User: What surface does this nanobody cover on its target, the Activator of Hsp90 ATPase homologue 1/2-like C-terminal domain-containing protein from Chloroflexota?

Target: MEAEFPFISPLITFRYWTQPALLQQWWPEQAEIQPRTGGSYHLSWPQMGWHLRGQYLIFEPPTRLAFSWRWDHDPAEEATREVRLTFEPLASLGTRLLLTHGSYQDTPPDQQIRLEHHLAGWNHFLSRLEDVLHSP

Starting nanobody: QVKLEESGGGLVQAGGSLRLSCAASGRSVSTLHFGWFRQTPGKERELVAAIWGSGGSTHYADSVKGRFTISRDNAKSTVYLQMNSLKPEDTAVYYCAAFGSMLFIAYWGPGTQVTVSS

Predicted starting complex, target first:
């Protein structure tokens, strides 16, 4: 999927994904990040008991970010997914974000997770990121 | 799109038991995560118990651990809250909620009253 943030540089956009105080403005309630390749992250919603954890597979500011994706409530047999991001500069001095999340099996439950949970979830939260980036 | 309807609330004496049900309709709910929340007048809704769609993992608020059990029957599109050893402080409106992963969309039921008399 893609998103565009006019007039917001790749470096500023990258920081909103990688700095806890900025990430917390649009996505998790709490974030703990070791900002490097091989570093760990922990995003949480403590009142709901939700915990998302992973490691950075690629941490290359301001252009590339990739991380693994596993919820604490996922069963041990669940395949670990990955999120991959590319931050491309636009002529406006803005950013084009390319986001991939996967992989998914060709089964009805996994396709429901891909489309109804993750794709729809990213559309929702990237809209919030746009609002925050363009807020005074 | 998904409609939730709770049932099983009512008046019960302290130490008693109730079983709440949450019927989901609309579309397949097998990948959704479910929670029971409760609210007393003048307070915000608080999470009581949650059950996740993948693997059926559960979570409980400290105040209900050991007394309440959440379960789900995906074939019936129904979630249950078994409430044992009820106390007056458990008196509240109980809401069923369904969530997708990433916590961006929530479906809520209208709620059912549970009243625990001393």
């Amino acid at each position: 999927m893609e998103a565009e943030f006019p007039f917001i540089s790749p470096l500023i956009t990258f920081r909103y994904w990688t700095q806890p105080a900025l990430l917390q403005q649009w996505w998790p309630e709490q974030a703990e990040i070791q900002p490097r390749t091989g570093g760990s992250y922990h995003l949480s919603w403590p009142q709901m008991g939700w915990h998302l954890r992973g490691q950075y597979l690629i941490f290359e500011p301001p252009t590339r970010l990739a991380f693994s994706w596993r919820w604490d409530h996922d069963p041990a047999e669940e395949a670990t997914r990955e999120v991959r991001l590319t931050f491309e500069p636009l002529a406006s001095l803005g950013t084009r974000l390319l986001l991939t999340h996967g992989s998914y099996q060709d089964t009805p439950p996994d396709q429901q997770i891909r489309l109804e949970h993750h794709l729809a979830g990213w559309n929702h939260f990237l809209s919030r990121l746009e609002d925050v980036l363009h807020s005074p | 799109q998904v409609k939730l309807e709770e049932s099983g609330g009512g008046l019960v004496q302290a130490g008693g038991s109730l079983r709440l049900s949450c019927a989901a309709s609309g579309r397949s709910v097998s990948t959704l995560h479910f929670g029971w929340f409760r609210q007393t007048p003048g307070k915000e809704r608080e999470l009581v118990a949650a059950i996740w769609g993948s693997g059926g993992s559960t979570h409980y608020a400290d105040s209900v651990k050991g007394r309440f059990t959440i379960s789900r029957d995906n074939a019936k599109s129904t979630v249950y809250l078994q409430m044992n050893s009820l106390k007056p402080e458990d008196t509240a409106v109980y809401y069923c909620a369904a969530f997708g992963s990433m916590l961006f969309i929530a479906y809520w039921g209208p709620g059912t009253q549970v009243t625990v008399s001393s």

Model: It covers a hydrophobic patch around target W45, M48 and W50, and a helical stretch from P109 to F125. All structures and outcomes here are computed, not measured. Numbering is sequential along each chain.

User: Tell me whether the L103->P mutant gains or loses affinity.

Model: It gains a great deal of predicted affinity and becomes the running best. In CDR3, proline keeps leucine's contacts with target W45 and W50 but gives up M48. Its ring may stiffen the loop against the tryptophans. Binder S28 also picks up contacts with target Q112 and E116.

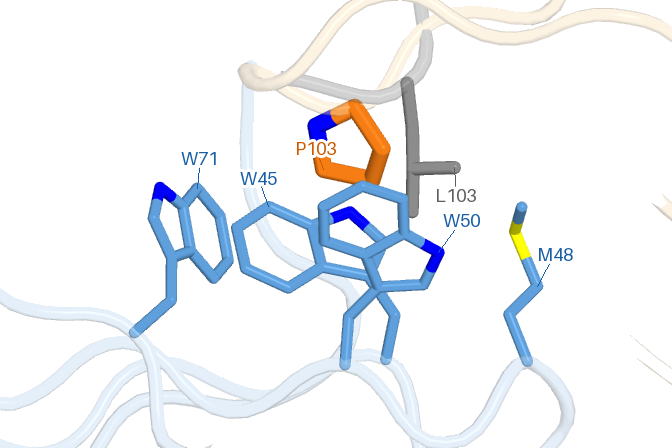
L103->P, with the old side chain gray, the new one orange, and target W45, M48, W50 and W71 blue. The close-ups each come from a single predicted structure, whose polar contacts are dashed; the discussion ignores those that don't recur across predictions.

User: Does R27->L/T31->V undermine what the running best does well?

Model: Yes, predicted binding falls sharply. In CDR1, leucine cannot keep arginine's salt bridge to target E116. Valine still rests against target P109 and Q112 but lacks threonine's hydrogen bonds to H117. Either polar loss could matter.

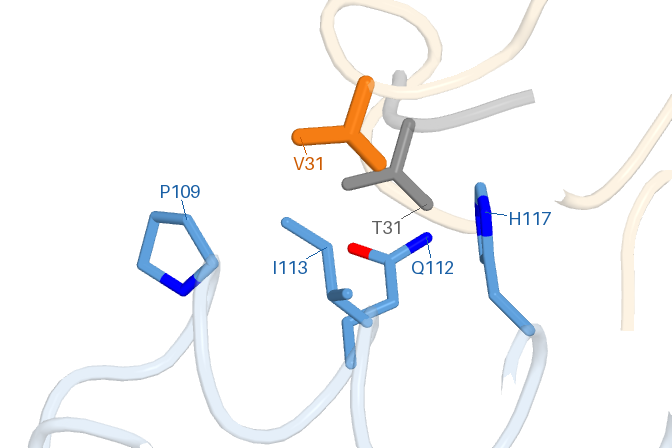
T31->V beside target P109, Q112 and H117.

User: Does T31->G/G100->K retain less affinity than the running best?

Model: Yes, it is predicted to retain less. Glycine keeps the backbone hydrogen bond to target H117 but loses the side-chain bond and the packing against P109 and Q112. The CDR3 lysine bonds to target E116's backbone, apparently without compensating.

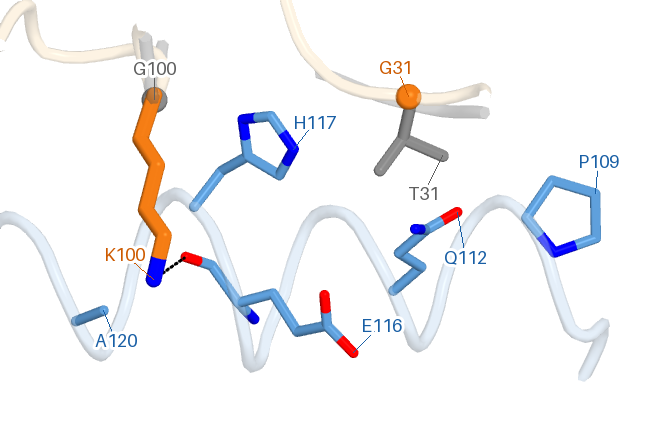
T31->G/G100->K beside target Q112, E116 and H117.

User: True or false: T31->Y/F99->T strengthens binding.

Model: False; predicted binding gets far weaker. Binder T31 bonds to target H117, and F99 in CDR3 lies against target M48 and W50. The mutant cannot be placed reliably, so what becomes of those contacts is unknown.

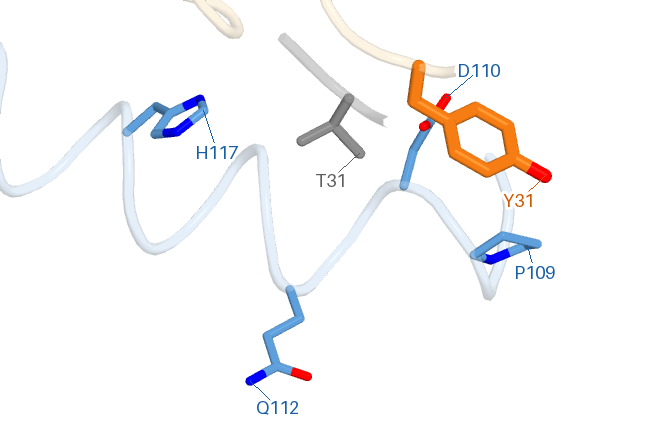
T31->Y beside target P109, Q112 and H117.

User: Does T31->L/G100->K gain or lose affinity?

Model: It loses heavily in the prediction. Lysine reaches target E116 and H117, while leucine keeps threonine's packing but neither hydrogen bond to H117. Glycine fares less badly alongside the same lysine, perhaps because it preserves the backbone bond.

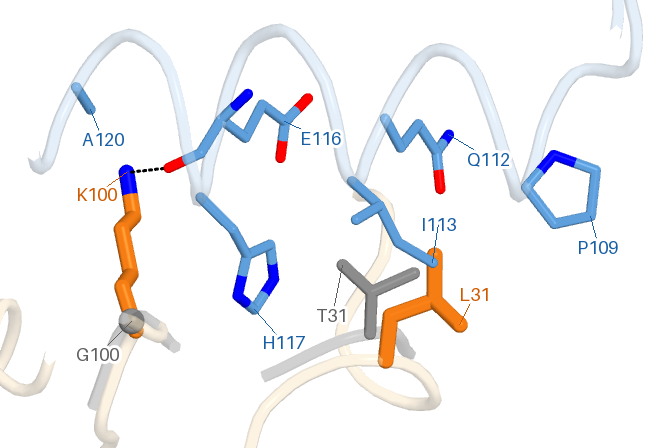
T31->L/G100->K beside target P109, E116 and H117.

User: Does T31->L/L32->S undermine the running best?

Model: Yes, modelled binding is much weaker. Of threonine's target partners, leucine keeps only Q112, losing P109 and H117. Neighboring binder position 32 only grazes the target with either side chain, though serine could alter the shape of CDR1.

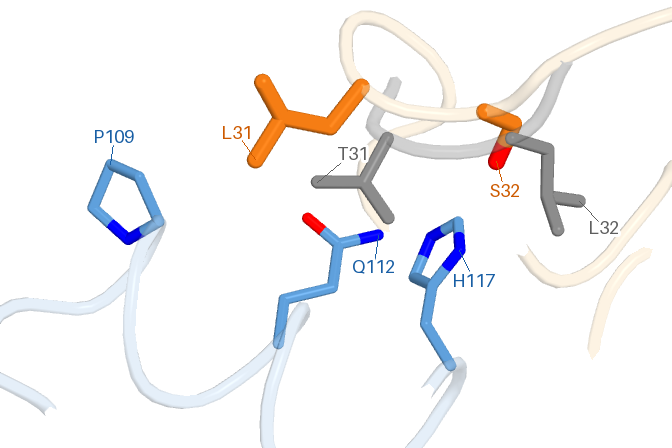
T31->L/L32->S beside target P109, Q112 and H117.

User: Does the T31->Y/H33->N mutant retain less affinity?

Model: Yes, far less is predicted. Tyrosine meets target P109 and Q112 without bonding to H117, so a hydroxyl on a long ring seems no substitute for threonine's. Asparagine, also in CDR1, loses histidine's contact with target W50.

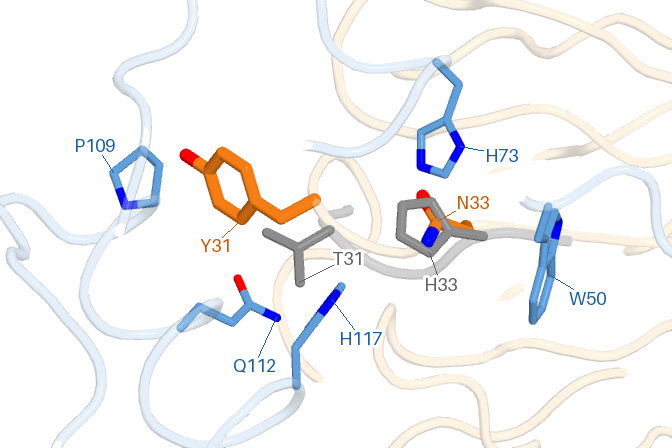
T31->Y/H33->N beside target W50, Q112 and H117.

User: True or false: P103->R/I105->V strengthens binding.

Model: False; expected binding drops steeply. In CDR3, P103 sits against target W45 and W50, while I105 only brushes target M48. A long, charged arginine may fit this patch poorly, but there is no dependable structure to confirm that.

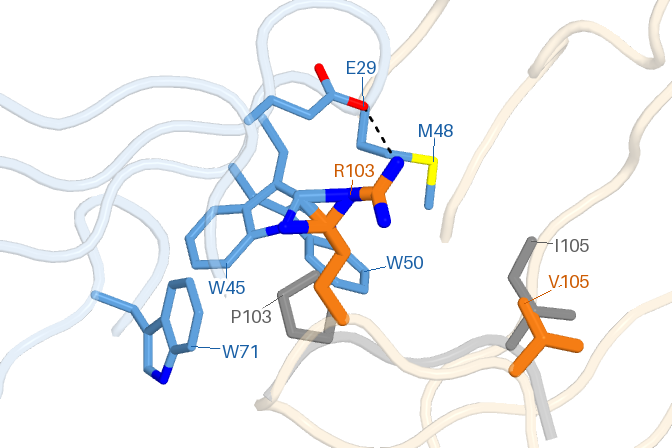
P103->R/I105->V beside target W45, M48 and W50.

User: Tell me whether S101->H gains or loses affinity.

Model: It loses predicted affinity. This CDR3 position keeps its backbone hydrogen bonds to target W71 and H117, and histidine adds contact with I113. Serine's side-chain bond to H117 disappears, however, and is probably worth more than the extra packing.

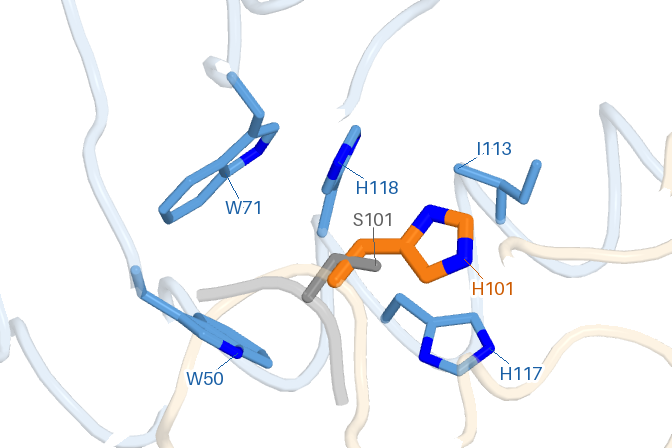
S101->H beside target W71, I113 and H117.

User: Does S28->H/S30->K undermine the running best?

Model: Yes, computed binding weakens. In CDR1, S28 touches target Q112 and bonds to E116, whereas histidine packs against and bonds to both. Lysine loses binder S30's faint contact with target Q112. These contacts do not explain the decline.

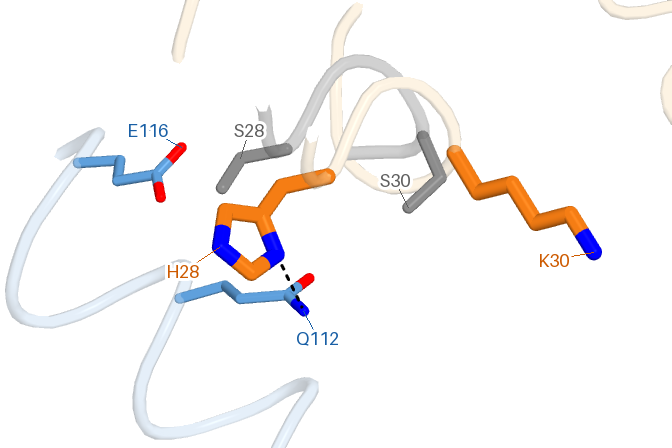
S28->H/S30->K beside target Q112 and E116.

User: Does G100->V/P103->L retain less affinity?

Model: Yes, it is expected to retain much less. Valine presses closer to target H117, and the restored leucine still meets W45 and W50. Elsewhere, binder S28, H33 and W52 each lose a packing contact, suggesting that the bulkier CDR3 shifts how the nanobody sits.

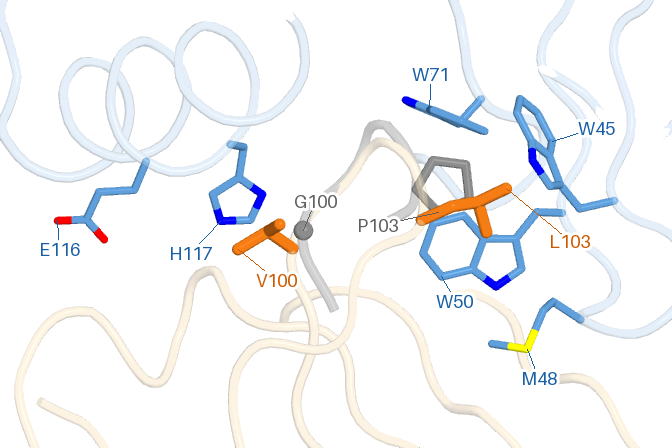
G100->V/P103->L beside target W45, W50 and H117.

User: True or false: H59->Q strengthens binding.

Model: False; predicted binding gets weaker. The CDR2 histidine lies against target G49, while glutamine only skims M48 and G49. Binder W52 also loses its contact with target G49 and its hydrogen bond to H73, so the histidine ring may help seat this loop.

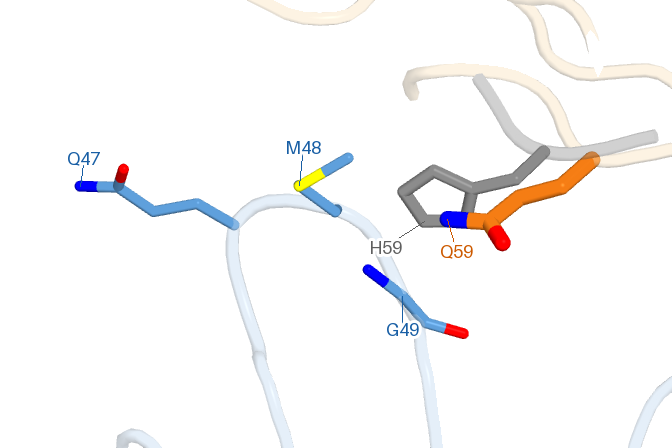
H59->Q beside target Q47, M48 and G49.

User: Does S101->A gain or lose affinity?

Model: It loses modelled affinity. Alanine preserves the backbone bonds to target W71 and H117 but has no hydroxyl to offer H117. Binder M102 also loses a backbone bond to target W27. With both smaller and larger replacements falling short, serine's hydroxyl looks important.

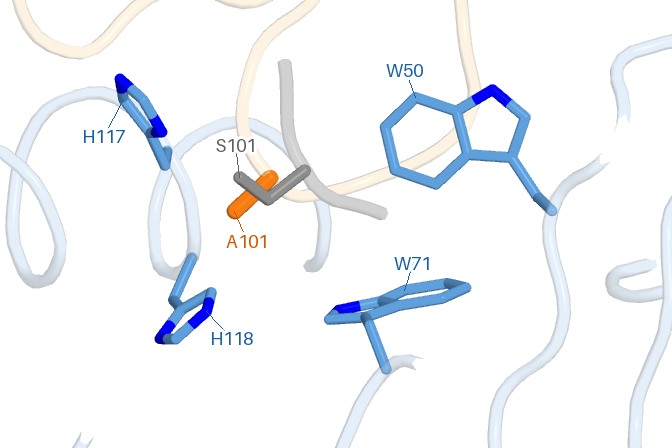
S101->A beside target W50, W71 and H117.

User: Does S101->Y undermine the running best?

Model: Yes, predicted binding is far poorer. No trustworthy binding arrangement emerges, so the new contacts are unknown. Tyrosine plausibly forfeits serine's bond to target H117 and crowds the site as well.

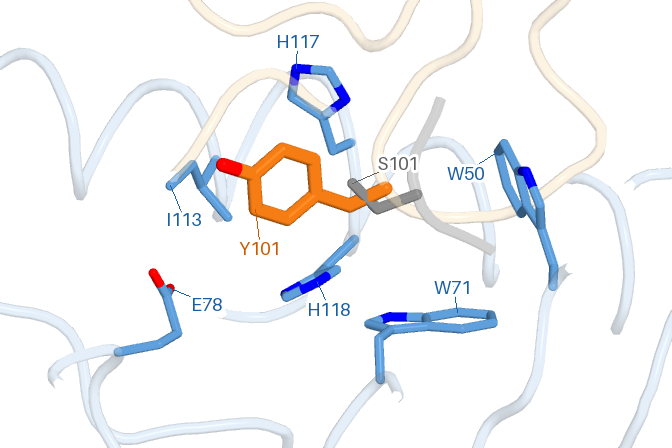
S101->Y beside target W50, W71 and H117.

User: Does F99->I/A106->L retain less affinity?

Model: No, it is predicted to hold more, and becomes the running best. In CDR3, isoleucine keeps phenylalanine's hydrophobic contacts with target M48 and W50. Leucine just reaches target E116, where alanine has no steady partner. Binder S54 gains contact with target P75, while binder S28 loses target Q112 and E116. The fit may shift subtly, but neither replacement can be credited alone.

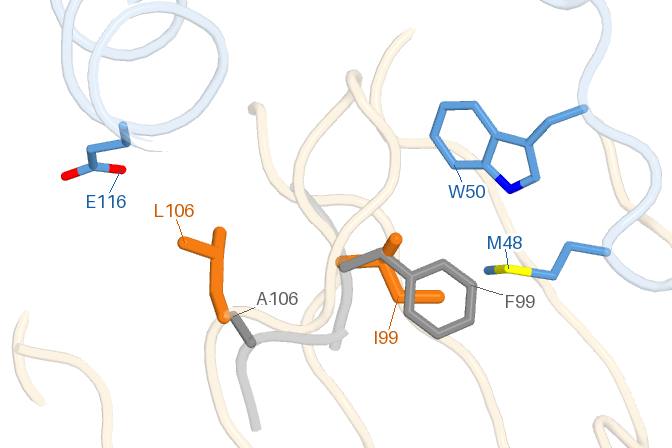
F99->I/A106->L beside target M48, W50 and E116.

User: True or false: W52->F/S57->K strengthens binding.

Model: True, predicted binding improves, making this the running best. In CDR2, phenylalanine stays against target W50 and H73 but loses tryptophan's G49 contact and hydrogen bond to H73. Where serine hardly reaches target H73, lysine lies along it and bonds to the backbone of D72. That reach may help, though the two replacements are not separated.

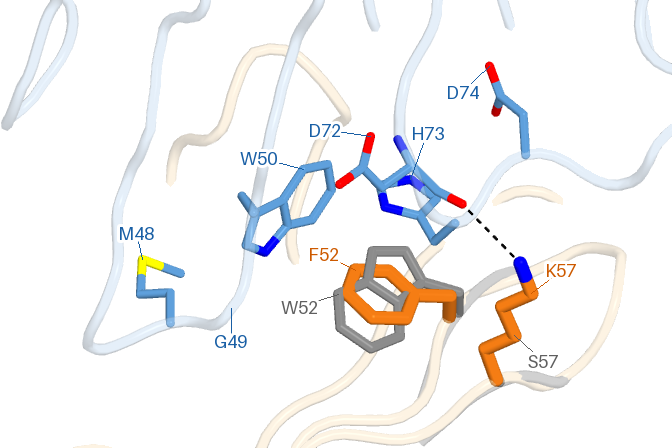
W52->F/S57->K beside target W50, D72 and H73.

User: Which design is best overall?

Model: The one carrying W52->F/S57->K/F99->I/L103->P/A106->L, which is predicted to bind far better than the start, with a confidently modelled interface.

Final nanobody: QVKLEESGGGLVQAGGSLRLSCAASGRSVSTLHFGWFRQTPGKERELVAAIFGSGGKTHYADSVKGRFTISRDNAKSTVYLQMNSLKPEDTAVYYCAAIGSMPFILYWGPGTQVTVSS

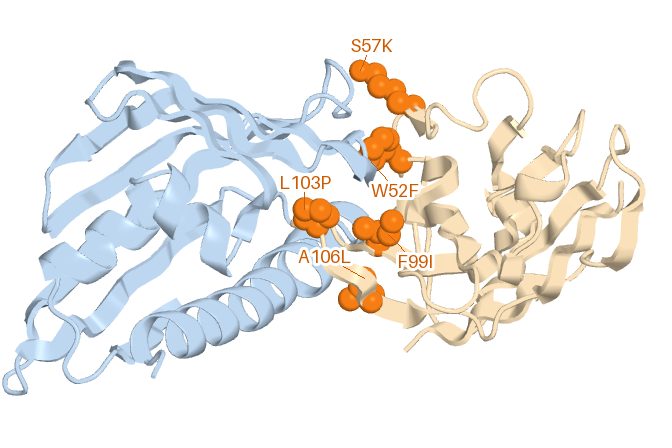
The final complex, with the target pale blue, the binder pale orange and the changed side chains as orange spheres.

User: What does this target want from a binder?

Model: The predictions favor small hydroxyl side chains at binder 31 and 101, both bonding to target H117. Around target W45, M48, G49 and W50, they favor proline at binder 103, a hydrophobic residue at 99 (isoleucine, paired with L106) and histidine at 59. Near target D72 and H73, they favor aromatic F52 together with long K57 on the binder. Binder M102 and F104, never varied, supply hydrophobic contact around target G121 and F125.

They disfavor replacing binder S101, especially with tyrosine. Every mutant lacking T31 also falls behind, as do those that enlarge G100 or put arginine at 103, although each of these carries a second replacement that may share the blame.